Substitutions in a nanobody modelled against a Corynebacterium XRE family regulator

The target was an XRE family transcriptional regulator from Corynebacterium, possibly a single domain of it.

Target sequence: MTVNEKRGGDSVSYAVKVKREQMNELRRLTRKNETEMAKTIGVSRGTYRRAMEGENVSAAFIAGASLGFQVPFDSLFYTVETATKQAA

Starting nanobody, numbered sequentially along the chain: EVQLVESGGGLVQPGGSLRLSCAASGYTLSGLSMGWYRQAPGKGREFVAAILRDGYTIYADSVKGRFTISRDNSKNTVYLQMNSLRAEDTAVYYCAAALIRDPGLAYWGQGTQVTVSS

Modelled complex:
Amino acid sequence: MTVNEKRGGDSVSYAVKVKREQMNELRRLTRKNETEMAKTIGVSRGTYRRAMEGENVSAAFIAGASLGFQVPFDSLFYTVETATKQAA
Amino acid sequence: EVQLVESGGGLVQPGGSLRLSCAASGYTLSGLSMGWYRQAPGKGREFVAAILRDGYTIYADSVKGRFTISRDNSKNTVYLQMNSLRAEDTAVYYCAAALIRDPGLAYWGQGTQVTVSS
């Protein structure tokens, strides 16, 4: 999910990434493999794997994980600022 | 060496309650994610509940609303409060720690038997 924040005339974008260590911990705790994790979240295994490799995740991914595991955002995700000085 | 010892099981009627305990020796449980698991005869171990390092709790769908996991750091113990017990909850219950860096350090004790029978 990407959220734009107003800041005068500047565009600052935010993205969401998986806390990989915490997601792996949850996988081990629930005794799931990667396919079962993806199914619980409601995404393809490829989408899950790319998220675990550091790709930004969609709002659907976040909602699926939150509903499927019934955990708050901060348990499994963090935000990053995606705007850079080179983005001009 | 870490040892986890489950206790508190027993025979209970449907609708009854039990509180299981998971005590650690040789290691401090605070700051670890902990889980409860159960195994019925002839089946694999299934996930029941976990308490994450940040204190948040998760439950299998089959126990949500009936079971509560909690932690008491002063006693180095994790609990599973089981209410509204049903025959299908009959199993040996185990606890385990989710060690982030070394998957071989999570140990299972002998477990504690819970039998729900009229």

All structures and binding outcomes described here came from computation, and none was measured.

The first mutant changed G to Y at position 35 and I to H at position 58. G35, in CDR1, had grazed target L29, while I58, in CDR2, lay loosely against target L26, T30 and F69 to V71. The mutant was predicted to bind worse and had no reliable pose. Crowding of L29 or added polarity at 58 could each have been responsible.

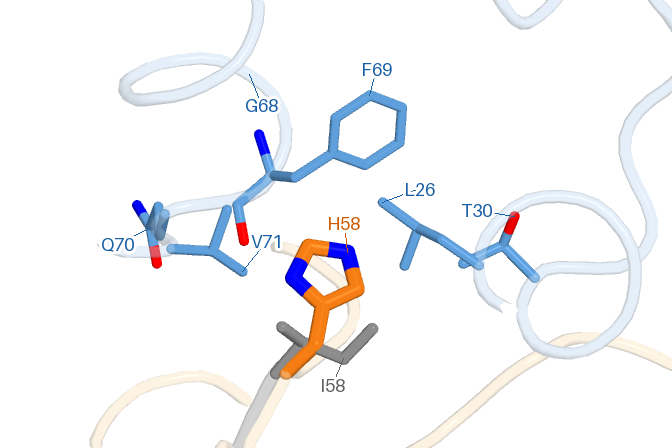
I to H at 58 (old side chain gray, new orange), overlaid on the parent pose near target L26, T30 and F69 (blue). Each close-up shows one of several predicted models, with close polar atoms joined by dashes; the description keeps to bonds found in a majority of the models.

S to Y at position 33 was paired with I to R at position 100. S33, in CDR1, had hydrogen-bonded to target E25 and packed against L29, and I100, in CDR3, had brushed target E21, E25 and R28. The pair was computed to be unfavorable. No dependable complex emerged, although tyrosine may have been too bulky for the serine's place.

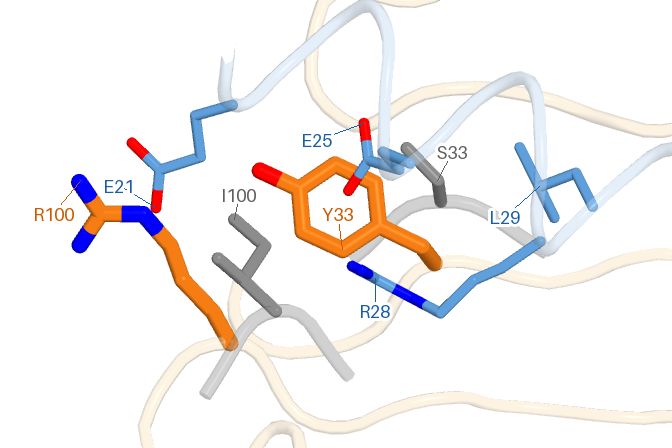
S to Y at 33 and I to R at 100, overlaid on the parent pose with target E21, E25, R28 and L29.

M to K at position 34 altered a CDR1 residue in marginal contact with target L29. It was predicted to destabilize the complex, and the pose became uncertain. This side chain usually points into a nanobody's core, where a charge would be costly.

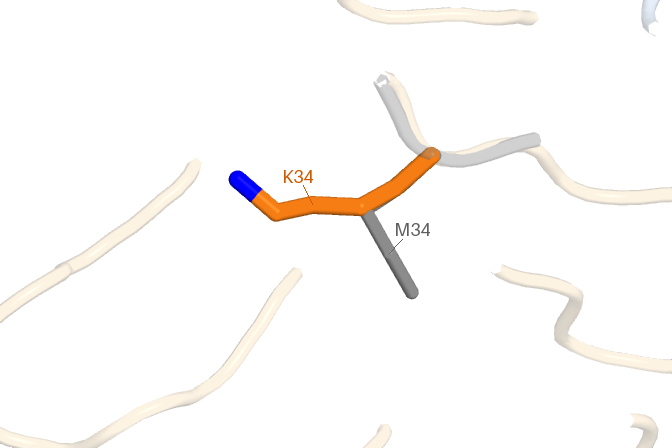
M to K at 34, overlaid on the parent pose.

The next mutant combined Y to H at position 56 with I to V at position 100. Y56, in CDR2, had rested on target V71 and P72, and I100 had only skimmed the target. Predicted to bind better, this mutant became the parent sequence. H56 kept the P72 contact, V100 remained peripheral, and binder L105 gained packing on target L29. Smaller side chains may have let the loops settle, but their contributions could not be separated.

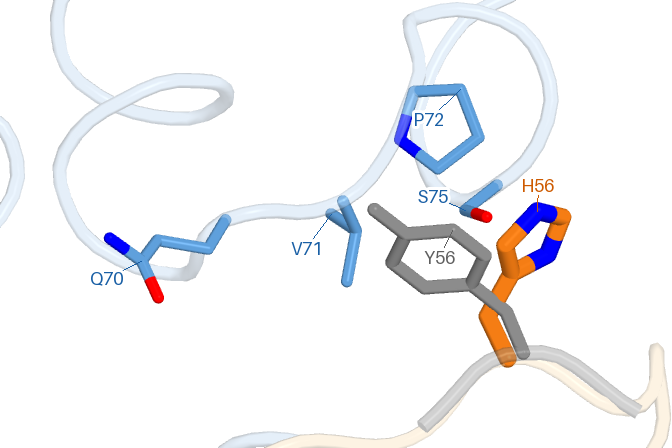
Y to H at 56, beside target V71, P72 and S75.

R to Y at position 53 was tested with I to L at position 58. R53, in CDR2, had formed salt bridges with target E21 and E25, whereas I58 lightly touched the patch around target L26. The computed effect was strongly unfavorable, leaving no credible pose. Losing the positive charge opposite the glutamates was a plausible cause.

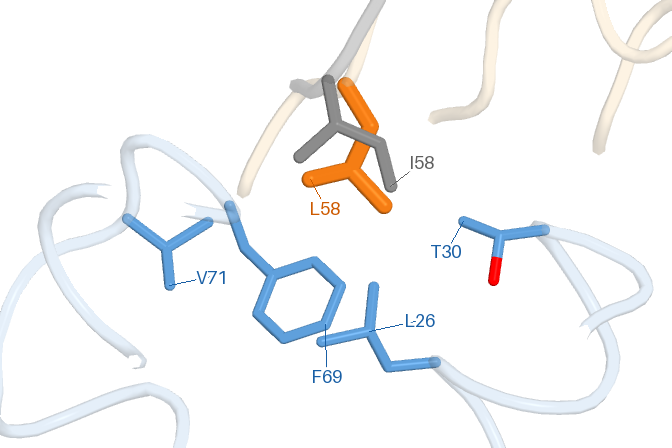
I to L at 58, overlaid on the parent pose near target L26, T30, F69 and V71.

H to T at position 56 came with A to E at position 106. H56 had packed against target P72, and A106, in CDR3, had no persistent contact. The substitutions were predicted to stabilize the complex, and both entered the parent sequence. T56 packed on target V71 and S75 and hydrogen-bonded to S75, as binder D54 had formerly done, while E106 approached target R31. Binder L52 and the R53 backbone engaged target E25, though L105 left L29. Either the compact hydroxyl side chain or the complementary charge could have helped.

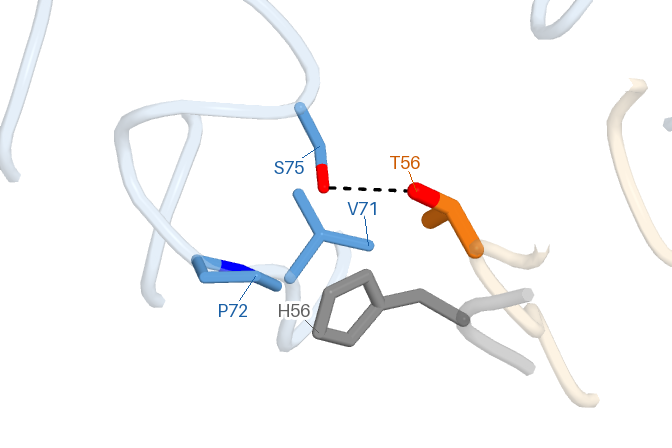
H to T at 56, with target V71, P72 and S75.

G to Y at position 104 enlarged a CDR3 residue that had no lasting contact with the target. Predicted binding was essentially unchanged, and the parent sequence was kept. The tyrosine also found no partner, suggesting that it faced solvent.

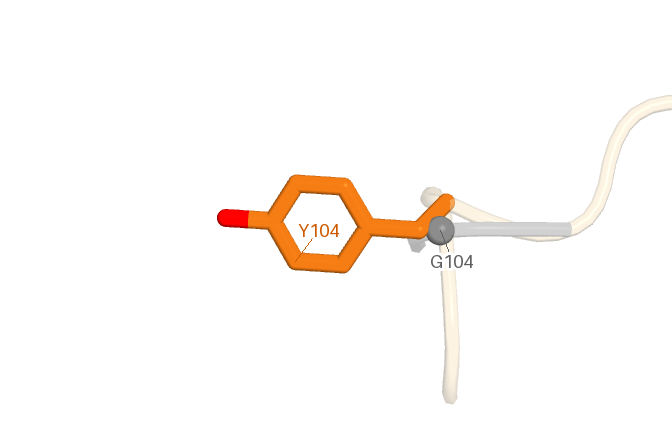
G to Y at 104, with no target residue close by.

Another mutant carried S to D at position 33 and P to R at position 103. S33 had contacted target E25 and L29, and P103, in CDR3, had grazed target R28. It was predicted to bind much worse and could not be placed reliably. Both substitutions risked repulsion, with aspartate near E25 and arginine near R28.

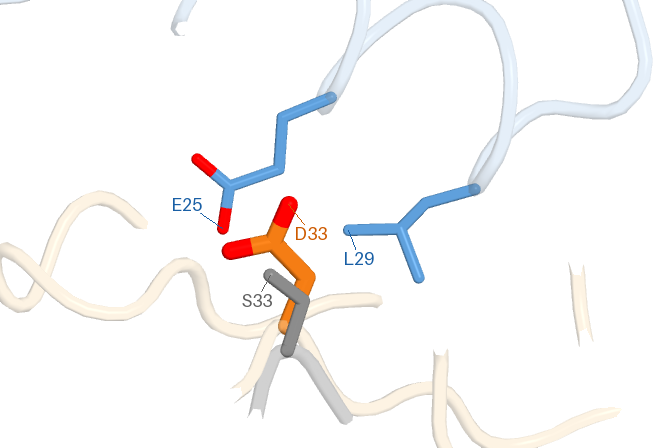
S to D at 33, overlaid on the parent pose beside target E25 and L29.

T to W at position 56 was combined with I to T at position 58. T56 had engaged target V71 and S75, and I58 had packed against target L26. The combination was computed to be unfavorable. W56 lay on target P72, and T58 hydrogen-bonded to the backbone of target F69. Binder D54 regained S75 and A98 met L29, but L52 and the R53 backbone lost their hold on target E25, hinting that CDR2 had shifted.

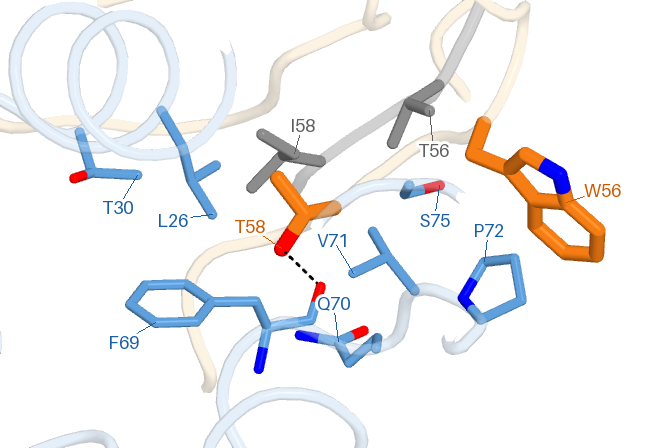
T to W at 56 and I to T at 58, with target L26, F69, V71, P72 and S75.

I to F at position 58 accompanied V to G at position 100. The isoleucine had rested on target L26, and the valine had brushed target E21 and E25. Much worse binding was predicted. F58 reached target F69 and V71 as well as L26, yet the backbone of binder R53 lost its hydrogen bond to E25. The ring may have displaced CDR2, or the glycine may have loosened CDR3.

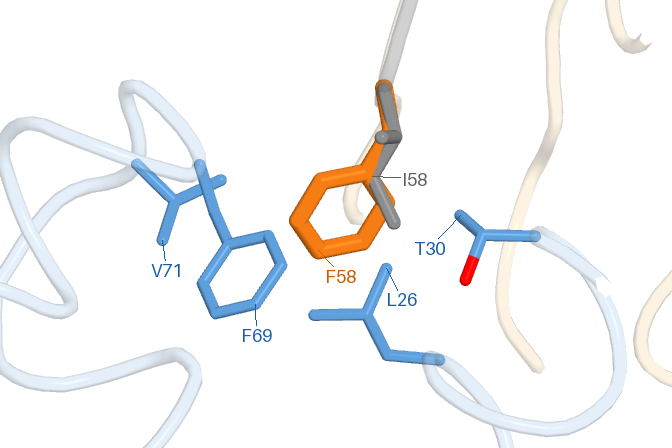
I to F at 58, among target L26, T30, F69 and V71.

T to Y at position 56 restored the starting residue in place of the threonine that bonded to target S75. This reversion was predicted to destabilize the complex. Y56 packed on target V71 and P72, and the shift seen with tryptophan recurred, with binder K64 also leaving target Q70. This isolated comparison suggested that threonine seated CDR2 better than a large ring did.

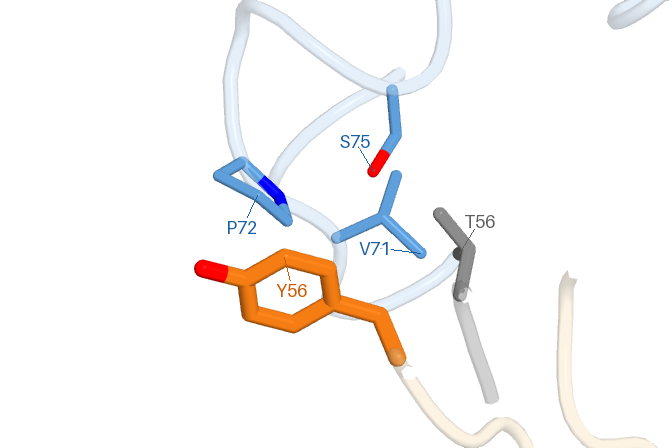
T to Y at 56, next to target V71, P72 and S75.

M to L at position 34 again changed the methionine at the fringe of target L29. The substitution was computed to be neutral and was not retained. Leucine touched L29 just as lightly, and binder R53 added packing on target E25. Unlike lysine, it presumably preserved the hydrophobic core.

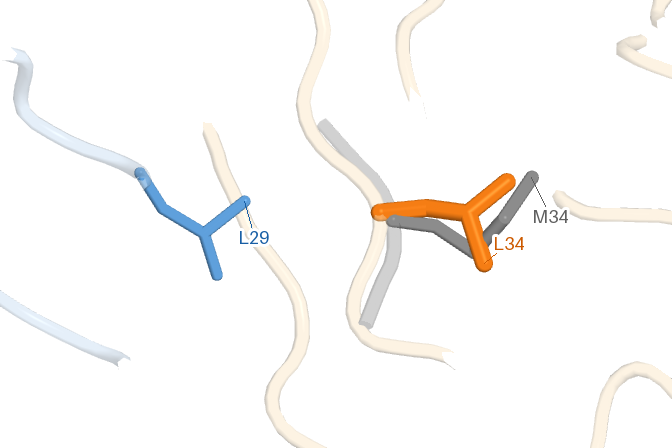
M to L at 34, near target L29.

G to H at position 35 introduced a side chain where glycine had just reached target L29. The mutant was predicted to bind far worse, with no trustworthy pose. As in the earlier mutant containing tyrosine here, a ring probably took up space that L29 needed.

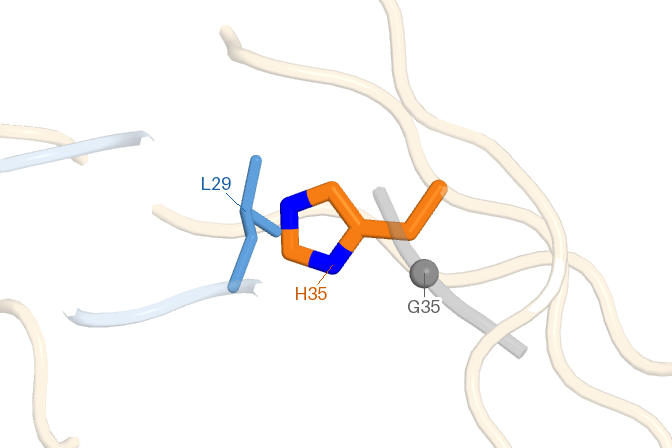
G to H at 35, overlaid on the parent pose beside target L29.

L to E at position 105 replaced a CDR3 leucine that no longer touched the target consistently. It was computed to be unfavorable. The glutamate made no stable contact either, so the contacts did not explain the result.

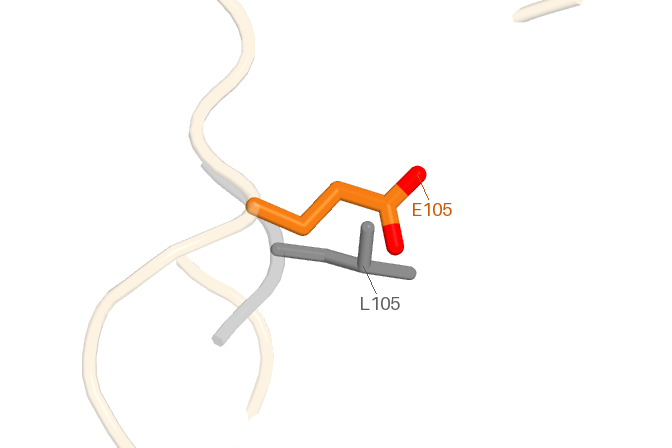
L to E at 105, with no target residue close by.

A to L at position 98 lengthened a CDR3 residue that lacked a steady partner in the parent sequence. The mutant was predicted to bind better and became the new parent sequence. L98 packed against target R28 and L29, although binder S33 lost its packing on E25. The longer nonpolar side chain probably filled a gap beside L29.

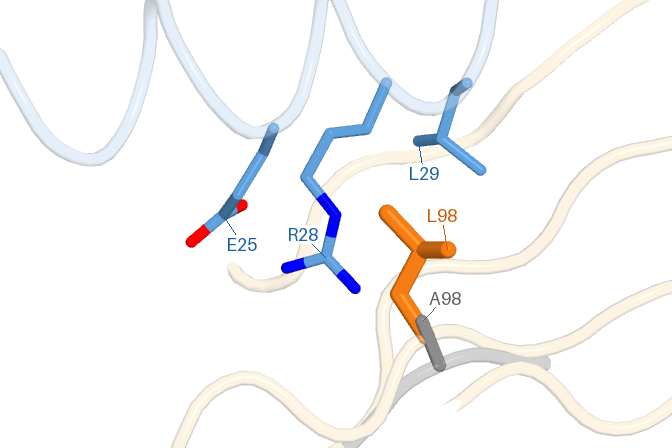
A to L at 98, with target E25, R28 and L29.

M to R at position 34 was joined by R to E at position 53. M34 had grazed target L29, and R53 had paired with target E21 and E25. Together they were predicted to destabilize the complex severely. The salt bridges disappeared, R34 had no steady contact, and binder D54 lost a hydrogen bond to target Q22. Repulsion between glutamates and a charge in the core were both plausible causes.

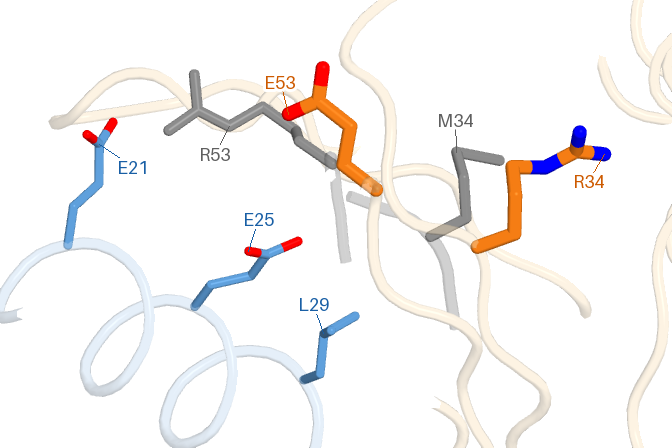
R to E at 53 and M to R at 34, with target E21, E25 and L29.

T to Q at position 56 was made alongside E to P at position 106. T56 had bonded to target S75, and E106 by then formed a salt bridge with target R31. The mutant was computed to be highly unfavorable, and its pose was unresolved. Both polar interactions were at risk, and proline may also have distorted CDR3.

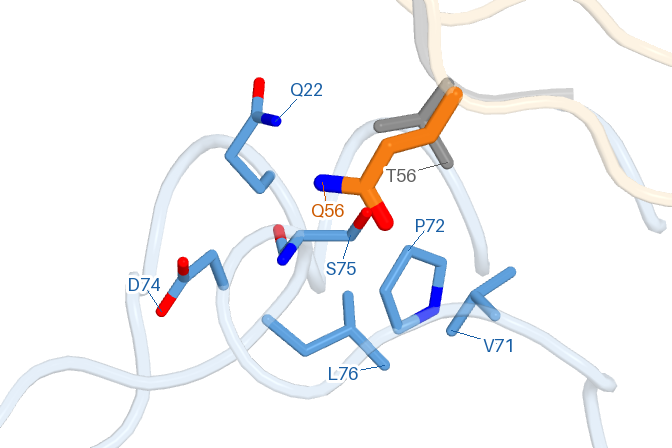
T to Q at 56, overlaid on the parent pose near target V71, P72 and S75.

S to Q at position 33 extended the residue that hydrogen-bonded to target E25 and packed on L29. The prediction was for much worse binding. Q33 packed on both and hydrogen-bonded to target R28, which binder P103 also met, but binder V100 lost its packing on E25. The added bulk seemingly cost more than the new contacts repaid.

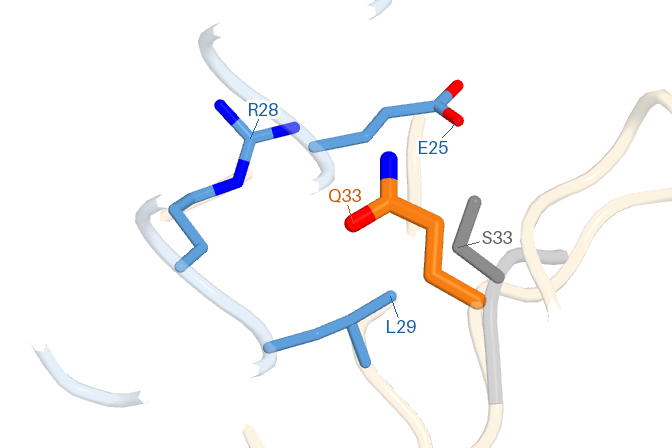
S to Q at 33, among target E25, R28 and L29.

S to G at position 33 removed that same side chain, along with its hydrogen bond to target E25. This was predicted to stabilize the complex and was carried forward. G33 only skimmed E25 and L29, while binder L52 gained packing on target L26 and D54 lost its bond to Q22. The extra room probably let the target helix sit closer, consistent with the poorer predictions for every mutant with a larger residue here.

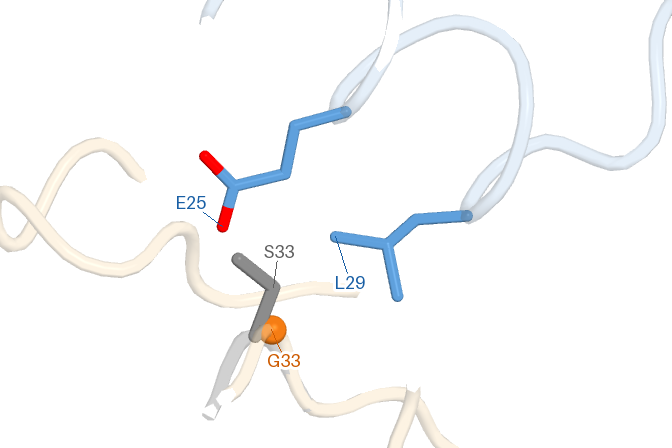
S to G at 33, beside target E25 and L29.

This mutant was the best design overall, with a confidently modelled interface, and was predicted to bind far better than the starting nanobody. It differed from the start at G33, T56, L98, V100 and E106.

Final sequence: EVQLVESGGGLVQPGGSLRLSCAASGYTLSGLGMGWYRQAPGKGREFVAAILRDGTTIYADSVKGRFTISRDNSKNTVYLQMNSLRAEDTAVYYCAALLVRDPGLEYWGQGTQVTVSS

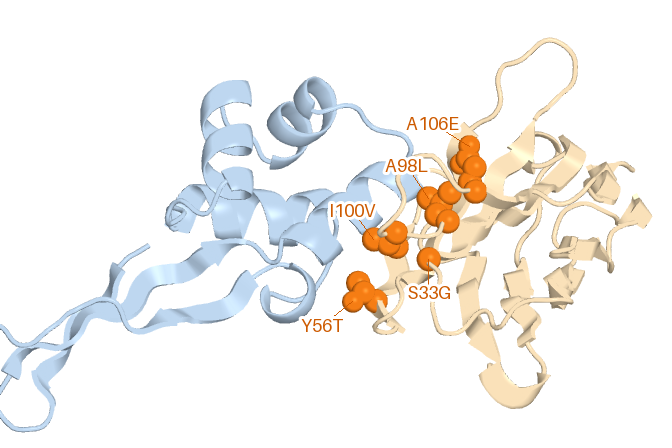
The final complex, with the target pale blue, the nanobody pale orange and the substituted side chains as orange spheres.

Taken together, the predictions favored enclosing target L29 with binder Y37, F47, A50, L52 and L98, while glycines at 33 and 35 left room for the helix. They favored positive charge opposite target E21 and E25, supplied by binder R53 and R101, and an acid at 106 opposite target R31, although these charges were never varied alone. Target R28 was held by backbone hydrogen bonds from CDR3. Along the neighboring surface, the preferred arrangement placed the small, hydroxyl-bearing T56 on target V71 and S75, I58 on target L26, and K64 on target Q70. The predictions argued against bulk at binder positions 33 and 35, charge at 34 or 105, large rings at 56 and, less certainly, replacing R53 or I58.